Fitting a nanobody to ribosomal protein eS10B

The surface this nanobody covered on eS10B, a fungal protein of the small ribosomal subunit, was a stretch of beta sheet bearing valines and tyrosines. A loop with a tryptophan lay at one edge, and the neighboring helices and loops supplied several glutamates.

Target sequence: MLMPKQERNKIHQYLFQEGVVVAKKDFNQAKHEEIDTKNLYVIKALQSLTSKGYVKTQFSWQYYYYTLTEEGVEYLREYLNLPEHIVPGTYIQERNPSQRPQRRY

Starting nanobody: QWQLVESGGGLVQAGGSLRLSCTASGFISRYTPFGWYRQTAGNEREWVAFIHSGRIINYADSVKGRFTISRDNAKNTVYLQMNSLKPEDTAVYYCATGDFYDLDKESWGQGTPVTVSS

Predicted starting complex, target first:
Amino acid sequence: MLMPKQERNKIHQYLFQEGVVVAKKDFNQAKHEEIDTKNLYVIKALQSLTSKGYVKTQFSWQYYYYTLTEEGVEYLREYLNLPEHIVPGTYIQERNPSQRPQRRY
Amino acid sequence: QWQLVESGGGLVQAGGSLRLSCTASGFISRYTPFGWYRQTAGNEREWVAFIHSGRIINYADSVKGRFTISRDNAKNTVYLQMNSLKPEDTAVYYCATGDFYDLDKESWGQGTPVTVSS
């Protein structure tokens, strides 16, 4: 699927910042609920990242759940030109709850 | 594994309101998904409302506009505010959550009964 580079960049930035994207399985839904772009663009971009091993896709609770793999974090950090110590939000709360969290994107 | 405890159920007249609570026995984050289900005798559990990672919320058509799901992560608690209750809303209400890294690992509460009389 062809999508504008700016829309793909929005999706990649959001995915890295949060570490997770949740999207309704509804191809008639025009806009994604949290990313300012088409819902279909979100689903297709995350499908592409899943096929490359950068994202794990799960379907439950009537939604797609897309979570970054360790390889996906490294890929997107390079894609977004971010410092090595910047980590997604899921790393802060789920991995080290009793210690000062790493810096978030 | 989470332990979930529902509360707030009871007997109420049609048109009334109840607020259900679901308290988790552990740290929850804004990424932890929660759902409410309900079940009547002889039927399968039906989905009522979900609150997903990032404040994405979805409701069953039968409850839209009447029910509101919310969460308070500081209290490890998810709420279901039920307004304009109908006799058809009579059921045992269950809270459920899952590990968003492995959604097959679901946890369920024991349920809280709600009865809406006409």
């Amino acid at each position: 699927m062809l999508m504008p580079k700016q829309e793909r960049n929005k999706i990649h930035q959001y995915l890295f910042q949060e570490g997770v994207v949740v999207a309704k399985k509804d191809f008639n839904q025009a806009k994604h609920e949290e990313i300012d772009t088409k819902n279909l663009y979100v689903i297709k971009a995350l499908q592409s990242l899943t096929s490359k091993g950068y994202v794990k896709t799960q379907f439950s609770w009537q939604y797609y759940y897309y979570t970054l793999t360790e390889e996906g974090v490294e890929y997107l950090r390079e894609y977004l030109n971010l410092p090595e110590h910047i980590v997604p939000g899921t790393y802060i709360q789920e991995r080290n709850p009793s210690q000062r969290p790493q810096r978030r994107y | 594994q989470w332990q979930l405890v529902e509360s707030g159920g009871g007997l109420v007249q049609a048109g009334g309101s109840l607020r259900l609570s679901c308290t988790a026995s552990g740290f929850i984050s804004r990424y932890t998904p929660f759902g409410w289900y309900r079940q009547t005798a002889g039927n399968e559990r039906e989905w009522v409302a979900f609150i997903h990672s990032g404040r994405i919320i979805n409701y069953a058509d039968s409850v839209k506009g009447r029910f509101t799901i919310s969460r308070d992560n500081a209290k490890n608690t998810v709420y279901l505010q039920m307004n304009s209750l109908k006799p058809e809303d009579t059921a045992v209400y269950y809270c459920a959550t899952g590990d968003f890294y492995d959604l097959d690992k679901e946890s369920w509460g024991q349920g809280t009964p709600v009865t809406v009389s006409s």

All structures and outcomes here were inferred from structure predictions, and none was measured. Numbering runs sequentially along each chain, without an antibody scheme. Every mutation was in the nanobody, whose binding loops are CDR1, CDR2 and CDR3, and each candidate was built from and compared with the best design so far.

The first candidate changed Asn58 to Ile in CDR2, where the asparagine rested against the target's Tyr63. The predicted effect on binding was detrimental. No reliable pose emerged, so contacts could not explain the loss, but a greasier side chain beside an aromatic ring was evidently no automatic gain.

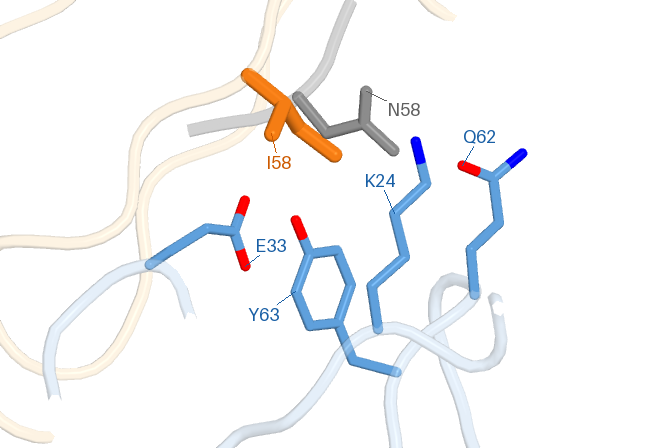
Asn58 to Ile, with the old side chain in gray, the new one in orange, and target residues Lys24, Glu33, Gln62 and Tyr63 in blue. Dashes in these pictures mark polar contacts in a single prediction; only those that persist from model to model count as bonds in the text.

In CDR3, Phe100 to Glu replaced a ring that lay against the target's Thr67 and Thr90, at a position whose backbone hydrogen-bonded to target Gln58. Taken alone, this variant was predicted to bind far less tightly than the start. It could not be placed with confidence, perhaps because a charge is costly to shield from water.

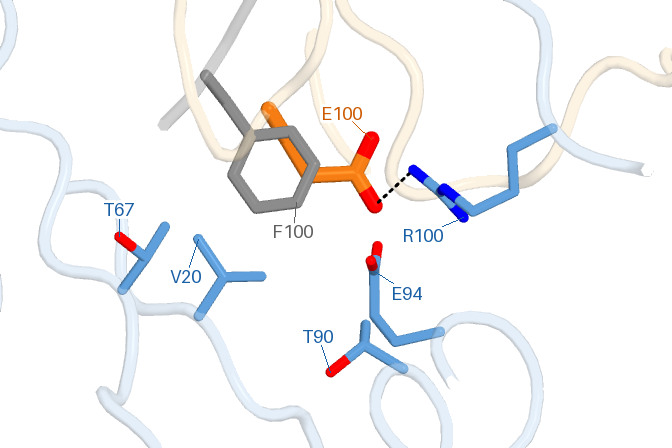
Phe100 to Glu, with target Val20, Thr67, Thr90 and Glu94.

Ser29 to Phe enlarged a CDR1 residue that only grazed the target's Gln93 and Glu94. The sequence containing it bound more loosely in the prediction, with no dependable pose. A bulky ring may have been a poor match for that polar stretch of helix.

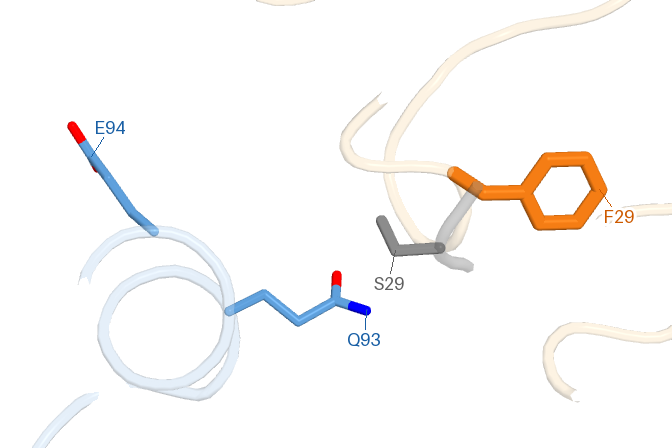
Ser29 to Phe, with target Gln93 and Glu94.

The next candidate paired Tyr31 to Leu with Phe100 to Val. Tyr31, in CDR1, hydrogen-bonded to the target's Glu18 and touched its Val20, Gly89 and Thr90, while Phe100 met its Thr67 and Thr90. The combined effect on predicted binding was about neutral, and the starting design stayed. Leu31 retained only Thr90, Val100 retained only the backbone bond to Gln58, and the binder's Tyr101 gained a hydrogen bond to Thr90. Gains and losses may have canceled.

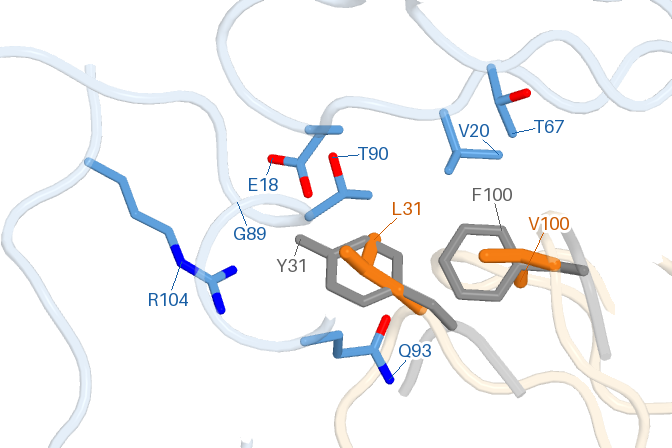
Tyr31 to Leu and Phe100 to Val, with target Glu18, Val20, Thr67 and Thr90.

Gly54 to Ser and Ile56 to Arg came together in CDR2. The glycine brushed the target's Glu34, and the isoleucine nestled among its Val22, Glu33, Glu34 and Tyr63. This variant was predicted to bind far less tightly, and it had no trustworthy pose. Arginine may have spoiled a nonpolar fit despite the nearby acids, though losing the flexible glycine could also have mattered.

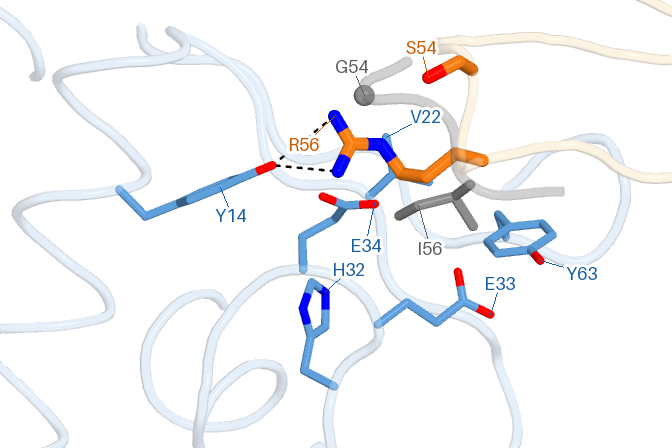
Gly54 to Ser and Ile56 to Arg, with target Val22, Glu33, Glu34 and Tyr63.

Phe100 to Asn put a neutral amide in place of the ring beside target Thr67 and Thr90. As modeled, this sequence bound far more loosely, and its placement was uncertain. Since glutamate had fared similarly, the trouble at this position was probably polarity in general, charged or not.

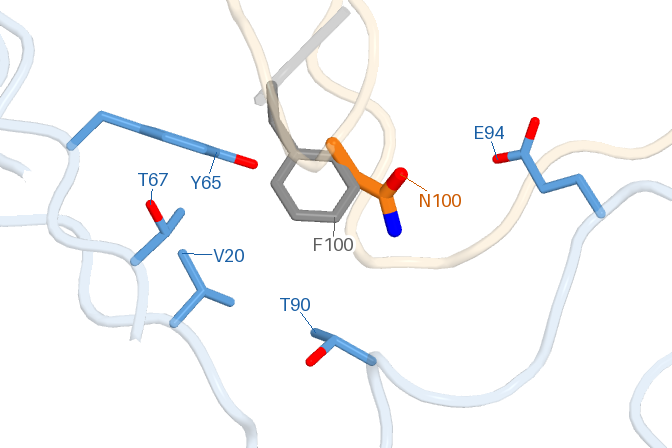
Phe100 to Asn, with target Val20, Tyr65, Thr67 and Thr90.

Another candidate combined Ile56 to Lys with Glu106 to Asn. Ile56 sat in the patch around target Val22 and Tyr63, while Glu106 in CDR3 just reached target Trp61. The computed effect on binding was strongly detrimental, leaving no credible pose. Neither mutation was isolated, but both candidates with a positive charge at position 56 had now done badly, suggesting that the patch preferred isoleucine.

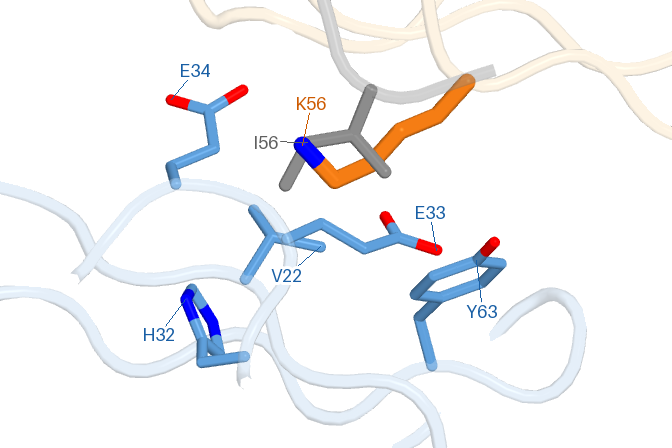
Ile56 to Lys, with target Val22, Glu33, Glu34 and Tyr63.

Phe100 to Val then appeared by itself, again removing the ring from target Thr67 and Thr90. Taken alone, it was predicted to bind more tightly than the start, and it became the best design so far. Val100 kept the backbone bond to Gln58 and settled against the target's Tyr65 and Thr67, while the binder's Tyr101 again hydrogen-bonded to Thr90. A compact nonpolar side chain may have fitted the sheet while leaving its neighbor room. By comparison, Tyr31 to Leu had apparently erased this benefit in the earlier pair.

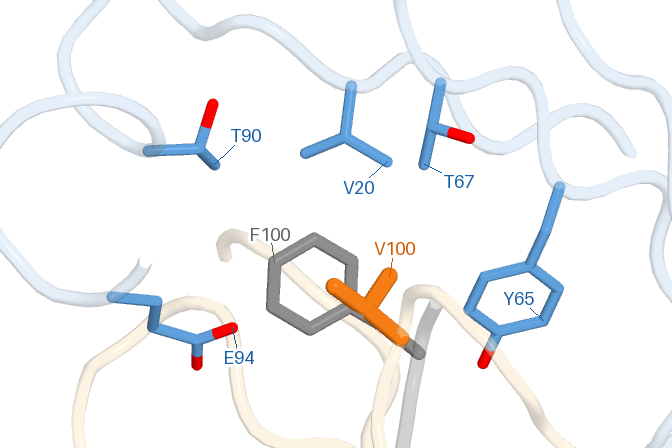
Phe100 to Val, with target Val20, Tyr65, Thr67 and Thr90.

With Val100 carried forward, Phe34 to Leu altered a CDR1 residue in marginal contact with target Trp61. The resulting sequence was expected to bind more loosely. Leu34 made no lasting contact. The binder's Tyr37 gained a hydrogen bond to Trp61, but its Glu106 lost one, and its Phe50 parted from target Gln62. Phe34 may therefore have helped indirectly, by positioning other binder residues.

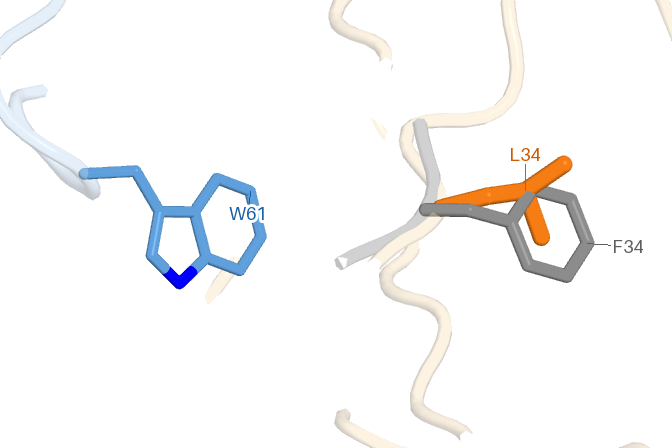
Phe34 to Leu, with target Trp61.

Ser53 to Ile in CDR2 was paired with Gly98 to Ala in CDR3. The serine skimmed the target's Val20, Val22 and Tyr65, and the glycine scarcely reached its Trp61. The effect on predicted binding was favorable, and both mutations were kept. Ile53 pressed against both valines, the binder's His52 gave up its Val22 contact, and Ala98 remained peripheral. Covering the valines with a hydrophobic side chain was a plausible source of the gain, although neither mutation was tested separately.

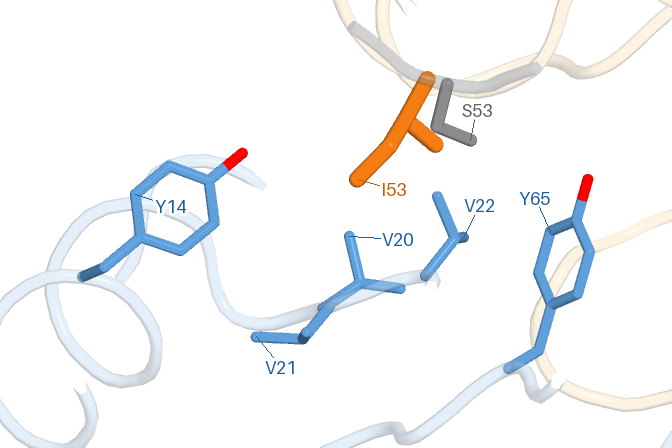
Ser53 to Ile, with target Val20, Val22 and Tyr65.

Ser29 to Phe and Tyr31 to Leu were next tried together. Both original residues now touched target Gln93, and Tyr31 still held its Glu18 hydrogen bond and surrounding contacts. The variant was predicted to bind far less tightly than the best design so far. Phe29 found no stable partner, Leu31 kept only target Thr90, and the nanobody shifted. Its Pro33, Val100 and Leu103 lost contact with the target's Trp61, Tyr65 and Ser60, respectively, suggesting that CDR1 helped seat the whole interface.

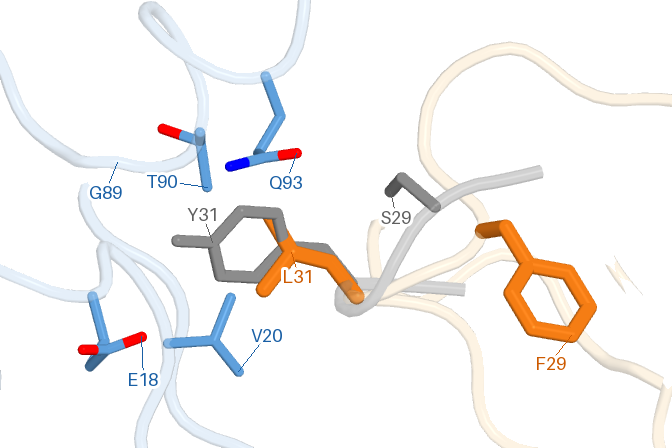
Ser29 to Phe and Tyr31 to Leu, with target Glu18, Val20, Thr90 and Gln93.

Asp99 to Ser changed a CDR3 residue whose negative charge lay near the target's Glu94. The sequence containing it bound more tightly in the model and became the best design so far. Ser99 itself had no persistent contact, but the binder's Ser29 gained a hydrogen bond to Glu94, its Tyr31 touched that same glutamate, and its Arg30 formed a salt bridge with target Glu34. Relieving the repulsion probably let CDR1 settle closer.

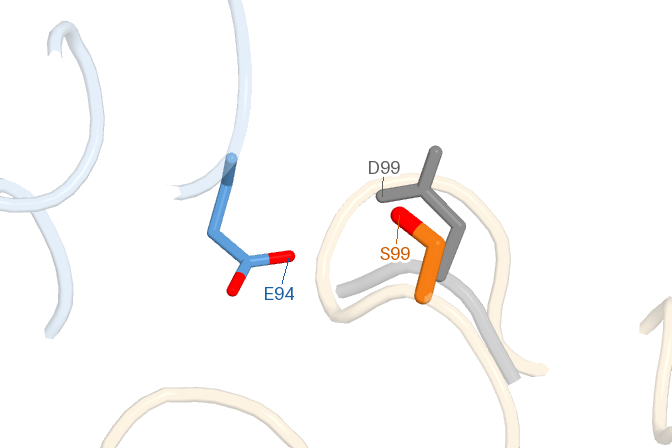
Asp99 to Ser, with target Glu94.

Tyr31 to Asp came with Ala96 to Gly. The tyrosine by now spanned the target from Glu18 and Val20 to Glu94, whereas Ala96 in CDR3 only brushed target Trp61. The predicted effect on binding was severely detrimental. Asp31 still touched Val20 and Thr90 but placed a negative charge beside Glu18, and Gly96 had no regular partner. The binder's Ile53 and Val100 picked up target Val21 and Val20, respectively, while its Phe50 lost Gln62. Trading a hydrogen bond for repulsion was a likely cause, though the glycine may have contributed.

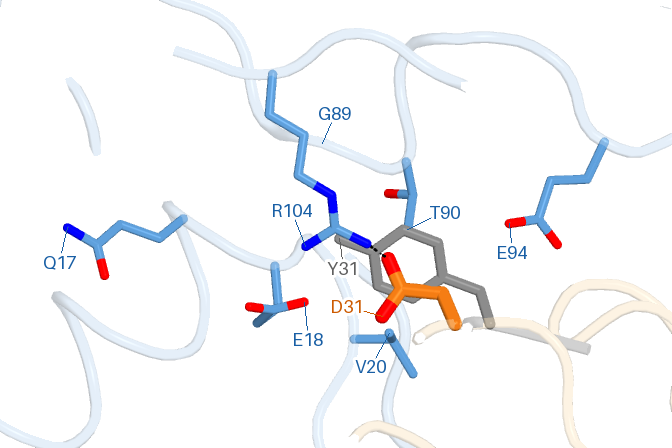
Tyr31 to Asp, with target Glu18, Val20, Thr90 and Glu94.

Val100 to Leu lengthened the side chain resting on target Tyr65 and Thr67. On its own, it was expected to bind less tightly, so valine stayed. Leu100 preserved the existing contacts and added target Val20, but the binder's Thr32 lost a hydrogen bond to target Glu94. The extra bulk may have nudged CDR1, consistent with valine also outperforming phenylalanine.

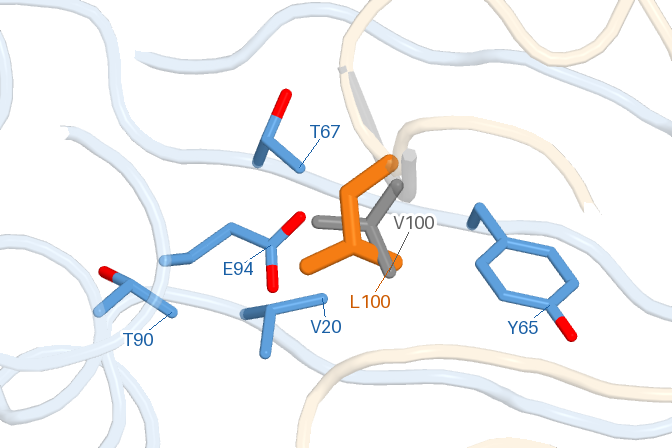
Val100 to Leu, with target Val20, Tyr65, Thr67 and Glu94.

Phe27 to Glu replaced a CDR1 ring that leaned on the target's Gln93. This sequence was predicted to bind about as tightly as before and was not adopted. Glu27 made no consistent contact, which suggested that the ring's touch on Gln93 contributed little.

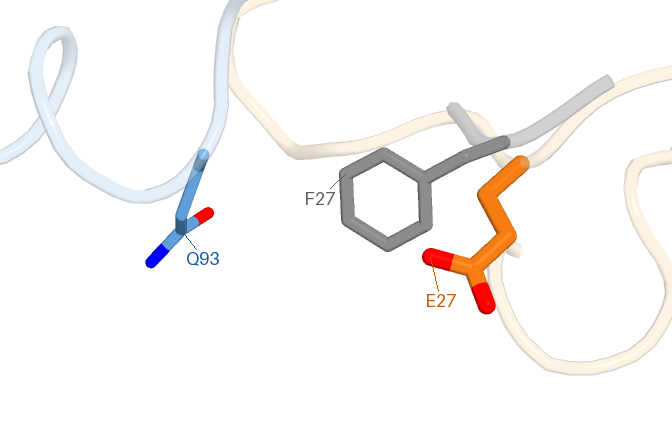
Phe27 to Glu, with target Gln93.

Pro33 to Tyr in CDR1 and Phe50 to Trp in CDR2 enlarged two neighbors of the target's Trp61. The proline also met target Tyr65, and the phenylalanine target Gln62. Their computed effect on binding was strongly detrimental, and no convincing pose remained. Crowding around Trp61 or loss of proline's rigidity could have been responsible, but the two mutations could not be separated.

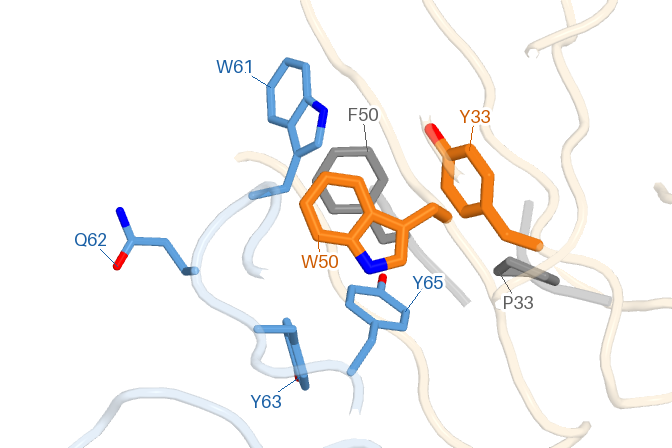
Pro33 to Tyr and Phe50 to Trp, with target Trp61, Gln62, Tyr63 and Tyr65.

The best design overall carried Ser53 to Ile, Gly98 to Ala, Asp99 to Ser and Phe100 to Val. It was predicted to bind far better than the start, with a confidently modeled interface.

Final nanobody: QWQLVESGGGLVQAGGSLRLSCTASGFISRYTPFGWYRQTAGNEREWVAFIHIGRIINYADSVKGRFTISRDNAKNTVYLQMNSLKPEDTAVYYCATASVYDLDKESWGQGTPVTVSS

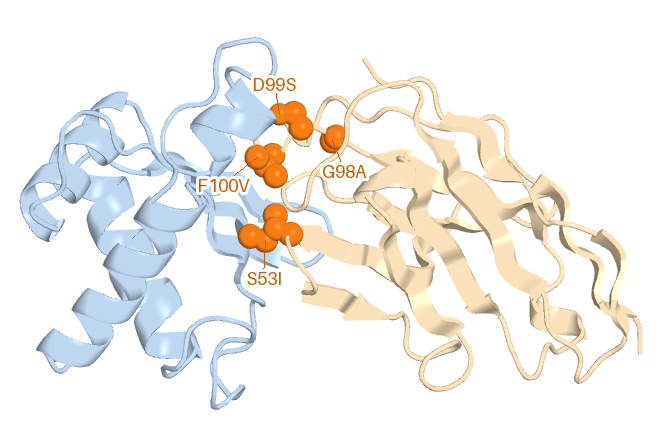
The whole final complex, with the target in pale blue, the binder in pale orange, and side chains that differ from the start as orange spheres.

For this target, the predictions favored well-sized nonpolar side chains over the sheet. Binder position 100 did best with compact valine against target Tyr65 and Thr67. Isoleucines at 53 and 56 appeared to suit the patch around target Val22, although that evidence came from paired mutations. Position 31 favored tyrosine, which could both cover surface and hydrogen-bond to target Glu18. The modeled interface also rested on the binder's Pro33, Phe50, His52 and Asn58 around the target's Trp61, Tyr63 and Tyr65, on backbone bonds from binder Val100 and Leu103 to target Gln58, and on binder Arg30 pairing with target glutamates.

The predictions disfavored acids facing those glutamates, most clearly at binder position 99 near Glu94, where neutral serine did better, and probably at 31. They also argued against polar or larger residues at 100, phenylalanine at 29, leucine at 34 and isoleucine at 58, and, less certainly, against positive charges at 56 or added bulk around the target's Trp61.